The binder covers a mostly helical surface of a SigE family RNA polymerase sigma factor from Actinomycetota, a patch rich in arginines with two neighbouring tryptophans.

Target sequence: MNSERDARFHDFVLARRAGLVRTATLLTAGDAHLAEDLVQSTLTKLYVAWPAFQRADNPDGYLRRVLVNALTDERRRQWWRRERPTSDPPDRPIPAQPGPGEVDDRLRTALRELPPRMRAAVVFRYYYDLDVADTAEALGCSQGTVKSQTARALDQLRAALQPRPTEQRVTS

The starting design is a three-helix minibinder of 77 residues: SEAERLADLRRRLHDIAVRLDDAEIEDDRERYAEAARELSELLDEGAPLAESDEGEALLLRFRGIDDANREIIASRR

The two are predicted to dock like this:
């Protein structure tokens, strides 16, 4: 009984882990270490809730929601505690940071400035081309909320990515 | 009817979720804690609707948010 469940879960992880890592990387605005932690947390929660997951009409939507909620909870935890303990978390040894291009850095910074649910809306709607209904399932909200959060997110991204006048003249 | 009560519960839970987001965006811990408490109360009120698959799924989703809020709020104290 448990060995059959474990085998099915293992097969699921083999099939889906890389995609979850990519999604988590986008949702964390390129923080690969946090992205791996969120994926691991998501898979742990999925294993505990495996029967409920198997009953889900949209298993990919279920996974995305768990991942988004984990990110949201971590950001809220940081926000709630920011007044105390150490002002700096312990420095990590040089993390394995990608060497992105200049456009990637500006986009990553702009995505990081978005609230997590707005960022997730943009990722699902435009990087993964999910429709509004599937995005709403992934965010755990109404379709109207998806539309409004997507619009607000795009406005913030446009403002953050607009070129400076000096850059326009130099880069032409 | 049960369908009407479920629809009302869904709307009220969604409104609380928006209030949690707004409180975080506006850096208002007091409003966050208030909305979190109201979520707990609403989940208790809505628990009898868990007999349908839809009711069970709705409550399970928001129970997860409620559990996380309790951990978050306790982490500072």
């Amino acid at each position: 009984m448990n060995s059959e469940r474990d085998a099915r879960f293992h097969d699921f992880v083999l099939a889906r882990r890389a995609g979850l890592v990519r999604t988590a990387t986008l949702l964390t605005a390129g923080d690969a270490h946090l992205a791996e932690d969120l994926v691991q947390s998501t898979l742990t929660k999925l294993y505990v809730a495996w029967p409920a997951f198997q009953r889900a009409d949209n298993p990919d939507g279920y996974l995305r929601r768990v991942l988004v909620n984990a990110l949201t909870d971590e950001r809220r935890r940081q926000w709630w505690r920011r007044e105390r303990p150490t002002s700096d978390p312990p420095d990590r040894p040089i993390p394995a940071q990608p060497g992105p291009g200049e456009v990637d850095d500006r986009l990553r910074t702009a995505l990081r400035e978005l609230p997590p649910r707005m960022r997730a809306a943009v990722v699902f709607r435009y990087y993964y081309d999910l429709d509004v209904a599937d995005t709403a399932e992934a965010l755990g909200c109404s379709q109207g909320t998806v539309k409004s959060q997507t619009a607000r997110a795009l406005d913030q991204l446009r403002a953050a990515l607009q070129p400076r006048p000096t850059e326009q003249r130099v880069t032409s | 009817s049960e369908a009407e009560r479920l629809a009302d519960l869904r709307r009220r839970l969604h409104d609380i979720a928006v209030r949690l987001d707004d409180a975080e965006i506006e850096d208002d811990r007091e409003r966050y804690a208030e909305a979190a408490r109201e979520l707990s109360e609403l989940l208790d009120e809505g628990a009898p609707l868990a007999e349908s698959d839809e009711g069970e799924a709705l409550l399970l989703r928001f129970r997860g948010i409620d559990d996380a809020n309790r951990e978050i709020i306790a982490s500072r104290r």

All structures here, and every verdict on whether binding rises, falls or holds, are computed rather than measured. Each mutant is built on and compared with the incumbent, the best design so far. Substituted positions always belong to the binder.

## Mutant 1

With E to R at position 24 and D to M at position 27, one would expect far weaker binding than from the starting design. E24 normally pairs with target R76, while D27, in the loop after helix 1, hydrogen-bonds to target W79 and pairs with target R82. The mutant has no reliable pose, plausibly because it brings positive charge to an already basic patch.

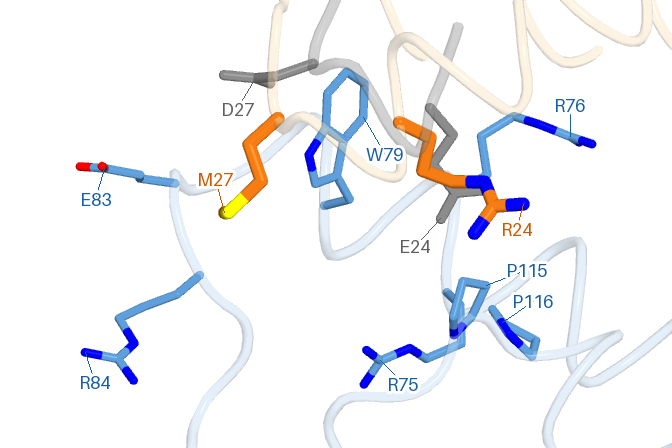
Positions 24 (E to R) and 27 (D to M) near target R76 and W79, with old side chains gray, new ones orange and target residues blue. Here and below, any dashes link polar atoms that lie close in one sampled model; the description keeps to bonds found in a majority of the models.

## Mutant 2

Under D to R at position 21 and R to L at position 29, the interaction is predicted to be strongly disfavoured. D21 on helix 1 bridges target R76 and R117, which would probably repel an arginine. R29 on helix 2 lies against target W79 and W80 and hydrogen-bonds to their backbone, as a leucine side chain cannot. No convincing complex emerges.

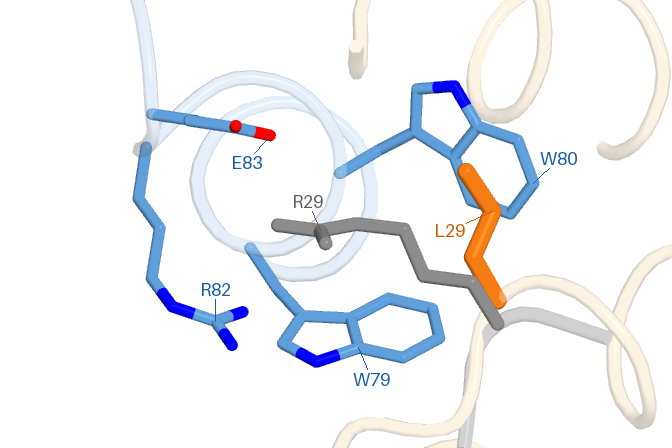
R to L at position 29, overlaid on the earlier pose, with target W79, W80 and R82.

## Mutant 3

Predicted binding with A to N at position 17 and E to R at position 71 worsens. A17 on helix 1 has no stable contact, whereas E71 on helix 3 forms a salt bridge with target R77. The charge reversal is the likelier cause, though the mutant's placement is too uncertain to tell.

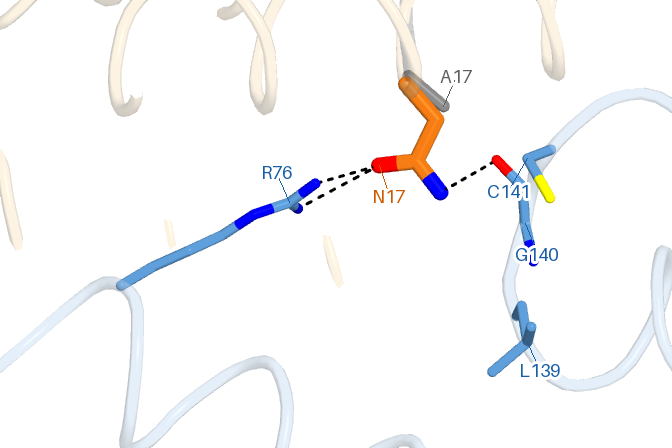
A to N at position 17, with target R76, G140 and C141.

## Mutant 4

One would expect E to P at position 24, with I to V at position 25, to weaken binding greatly. In the incumbent, E24 touches target R76 and W79, and I25 rests on target P115. The mutant cannot be placed reliably, but proline may well distort the end of helix 1.

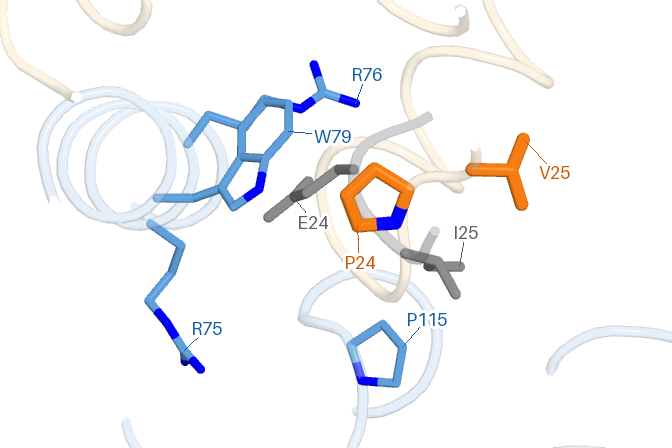
Positions 24 (E to P) and 25 (I to V), overlaid on the earlier pose, with target R76, W79 and P115.

## Mutant 5

With V to D at position 18 and L to E at position 60, the modelled interaction is favoured. Neither original residue has a lasting contact. D18 now forms a salt bridge from helix 1 to target R117, while E60 on helix 3 only grazes target A52 and Y62. The new ion pair is the more obvious explanation, although it is not tested alone. Both substitutions pass into the new incumbent.

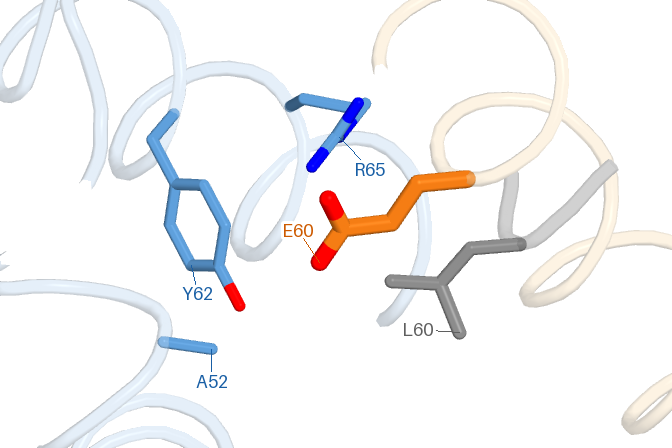
L to E at position 60, with target A52, Y62 and R65.

## Mutant 6

Computed binding with D to E at position 27 and R to L at position 29 worsens sharply, leaving no trustworthy pose. Glutamate keeps the charge of D27 but may overreach its partners, target W79 and R82. R29 lies along target W79, W80 and R82. Leucine has now replaced it in two poor mutants, suggesting that hydrophobicity alone is insufficient here.

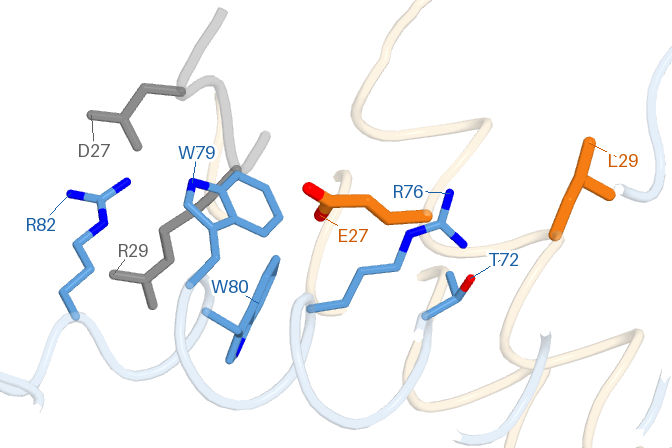
Positions 27 (D to E) and 29 (R to L), overlaid on the earlier pose, with target W79, W80 and R82.

## Mutant 7

Changing D to V at position 28 and N to Y at position 69 is expected to give much weaker binding. D28 only brushes target W79, as N69 does target R76, and the mutant has no clear pose, so contacts do not explain the drop. Valine might upset the loop, or tyrosine might crowd helix 3 against the target.

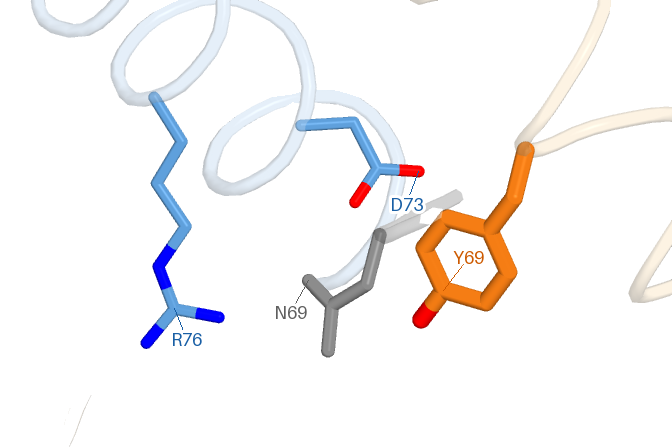
N to Y at position 69, overlaid on the earlier pose, with target D73 and R76.

## Mutant 8

Under A to D at position 17 and N to Y at position 69, the predicted interaction is heavily disfavoured. A17 just reaches target R117, yet an acid there yields no credible complex in this pairing. The recurrence of Y69 casts suspicion on its bulk without clearing the aspartate.

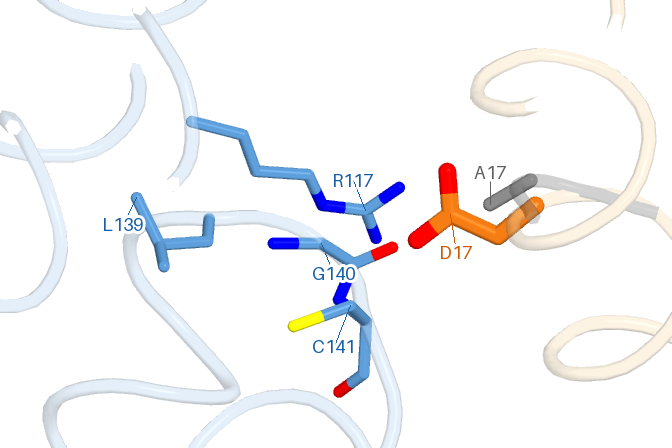
A to D at position 17, overlaid on the earlier pose, with target R117 and G140.

## Mutant 9

Modelled binding with A to V at position 23 and I to V at position 72 falls steeply, and the pose is unresolved. A23 hardly meets target W79, but I72 on helix 3 nestles among target R76, R77 and W80. Losing a methyl group could loosen that packing, and a β-branched residue at 23 could strain helix 1.

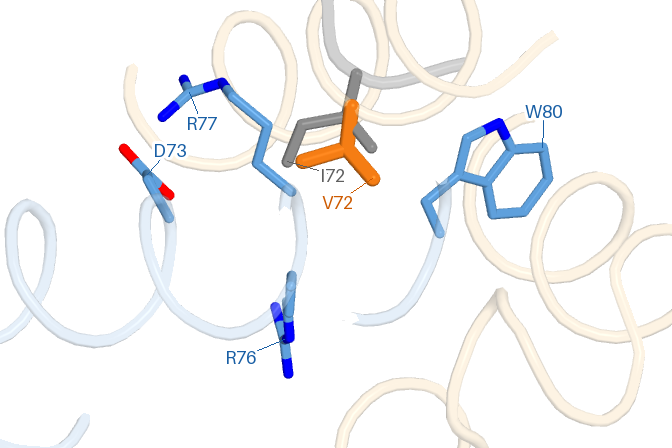
I to V at position 72, overlaid on the earlier pose, with target R76, R77 and W80.

## Mutant 10

With E to Q at position 51 and A to S at position 68, one would expect tighter binding. Position 51 on helix 2 has no persistent contact in either form. On helix 3, A68 simply rests against target D73, whereas serine hydrogen-bonds to it. A small donor facing a carboxylate plausibly explains the gain, and this mutant, with both substitutions, becomes the incumbent.

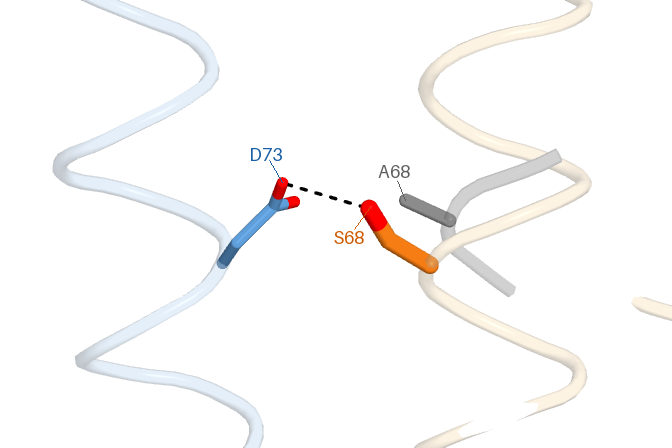
A to S at position 68, with target D73.

## Mutant 11

Under R to W at position 29 and A to L at position 33, the computed interaction is strongly disfavoured. W29 still touches target W80 but lacks the arginine's hydrogen bond to that backbone and its packing against target W79. L33 loses alanine's faint contact with target W80.

The binder also shifts. E24 and D27 gain contacts with target W79, but E24 and Y32 lose their polar links to target R76, and Y32 leaves target W79. The added bulk seems to fit poorly.

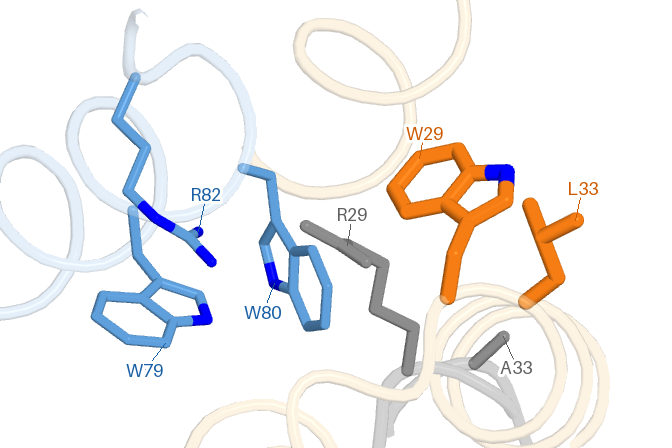
Positions 29 (R to W) and 33 (A to L), with target W79, W80 and R82.

## Mutant 12

Predicted binding with D to T at position 18 and I to D at position 72 worsens greatly, with no dependable pose. D18 engages target R117 and T145, and threonine cannot keep the salt bridge. Aspartate at 72 might seem suited to target R76 and R77, but isoleucine's packing against them and target W80 suggests a site that prefers nonpolar bulk.

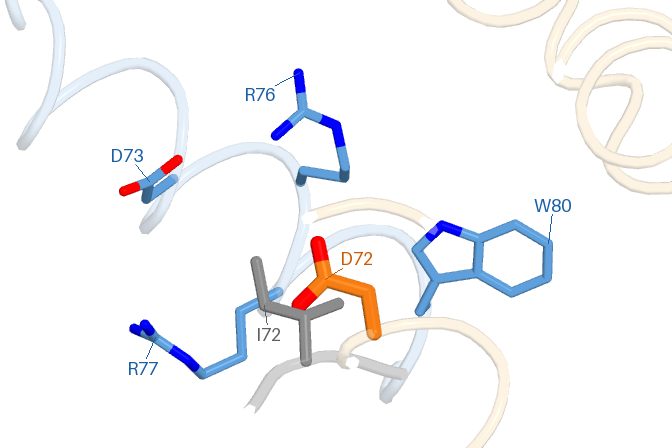
I to D at position 72, with target R76, R77 and W80.

## Mutant 13

One would expect H to I at position 14, with R to Q at position 61, to weaken binding. I14 keeps histidine's contact with target S142 but loses target C141. Q61 still lies against target R65 and removes a close approach of like charges, but forfeits the salt bridge to target E137. The losses apparently outweigh that relief.

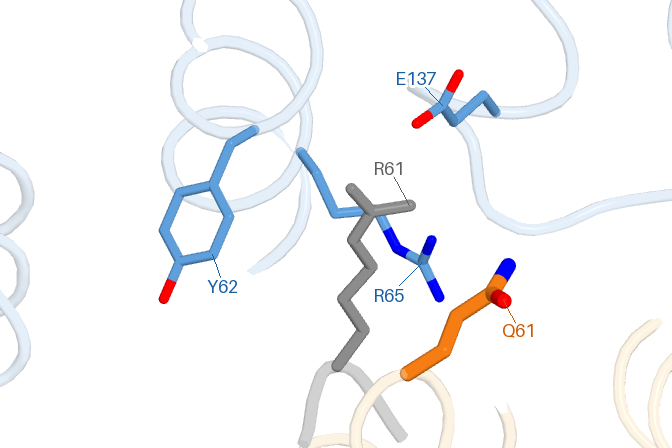
R to Q at position 61, with target Y62, R65 and E137.

## Mutant 14

With Y to F at position 32 and E to L at position 60, the modelled interaction is disfavoured. Phenylalanine preserves the packing of helix 2 against target R76, W79 and W80 but cannot hydrogen-bond to that arginine. Elsewhere, E24 loses a salt bridge to target R75, and R29 gains a bond to the backbone of target W79. Neither residue at 60 holds a steady contact, so the missing hydroxyl is the more visible suspect.

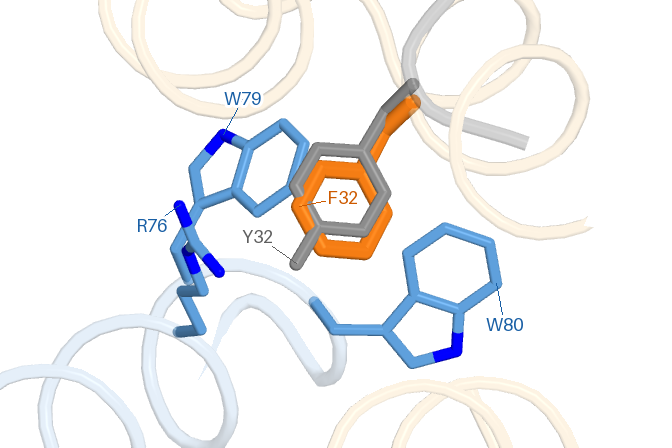
Y to F at position 32, with target R76, W79 and W80.

## Mutant 15

Computed binding with D to A at position 18 and E to D at position 24 drops sharply, and the binder finds no settled position. Alanine cannot reproduce the polar contacts of D18 with target R117 and T145. E24 reaches target R75, R76 and W79; aspartate, shorter and a poorer helix former, may sit awkwardly there.

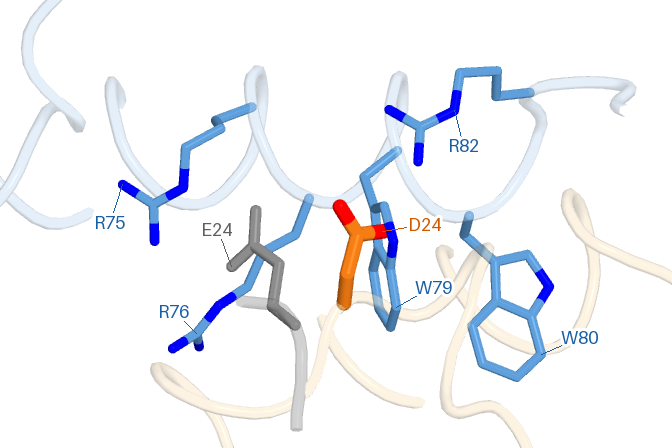
E to D at position 24, overlaid on the earlier pose, with target R75, R76 and W79.

## Mutant 16

With A to N at position 17 and E to A at position 24, one would expect tighter binding. Where A17 only skims the target, N17 hydrogen-bonds to target R76 and the backbone of target G140. A24 gives up the salt bridges to target R75 and R76, but still packs against target W79 and bonds to it through its own backbone.

Binder R10 gains a salt bridge to target E137 and H14 adds contacts with target G140 and C141, while Y32 loses its hydrogen bond to target R76. Neither that bond nor an acid at 24 is therefore indispensable, and mutant 3 now points more towards its charge reversal at 71. Both substitutions join the incumbent.

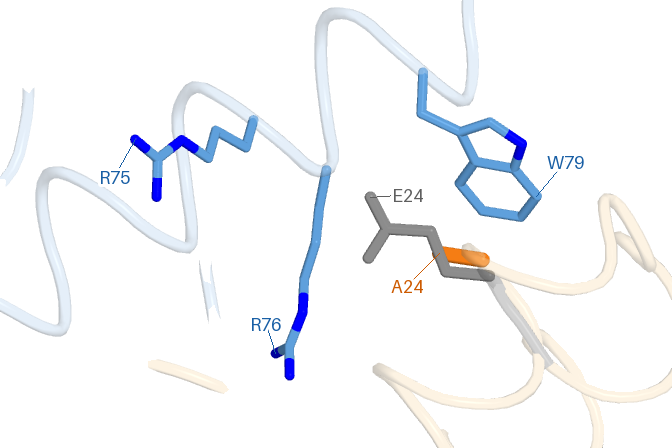
E to A at position 24, with target R75, R76 and W79.

## Mutant 17

Under S to E at position 68 and R to Q at position 76, the interaction is predicted to be strongly disfavoured, with no well-defined complex. The binder's own R76 barely reaches target R81. S68, however, hydrogen-bonds to target D73, where glutamate would probably be both too large and repelled.

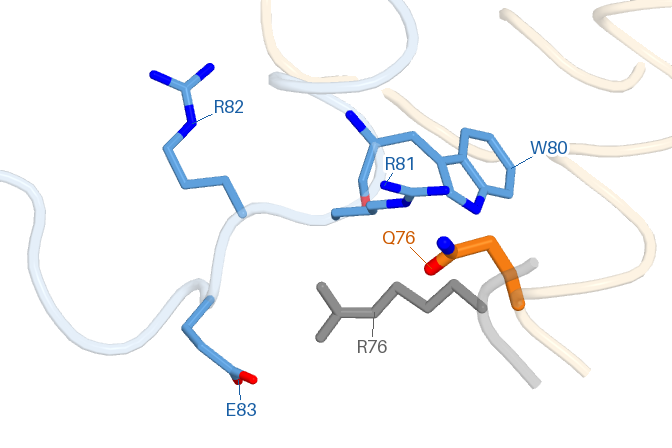
R to Q at binder position 76, overlaid on the earlier pose, with target W80, R81 and R82.

## The design and its target

The best design overall is mutant 16, predicted to bind far better than the start: SEAERLADLRRRLHDINDRLDDAAIEDDRERYAEAARELSELLDEGAPLAQSDEGEALLERFRGIDDSNREIIASRR

It carries N17, D18, A24, Q51, E60 and S68, accumulated in pairs from mutants 5, 10 and 16.

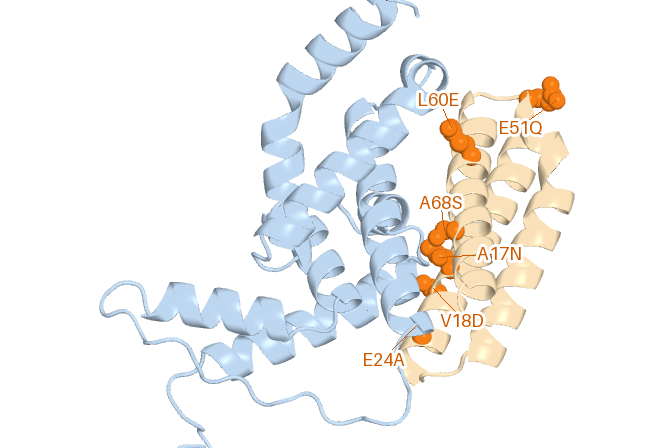
The whole final complex, target pale blue and binder pale orange, with side chains that differ from the start as orange spheres.

Because every substitution has a companion, preferences at single positions remain inferences. Along binder helix 1, the predictions favour acids and hydrogen-bonding groups. D21 and D22 pair with target R76 and R117 respectively, N17 links target R76 and G140, and D18 now bonds to target S142 and T145. Binder R10 and H14 extend this face to target E137 and C141.

Around target W79 and W80, they favour the close packing of binder A24, R29, Y32, I72 and I73, with hydrogen bonds from D27 and R29. On helix 3, they favour a small donor at 68 facing target D73, and arginine at 61 reaching target N69 and the backbone of target E137 and A138.

The predictions argue against arginine at 21, 24 or 71, proline at 24, acids at 68 or 72, a shorter side chain at 72, hydrophobic replacements for R29, and tyrosine at 69.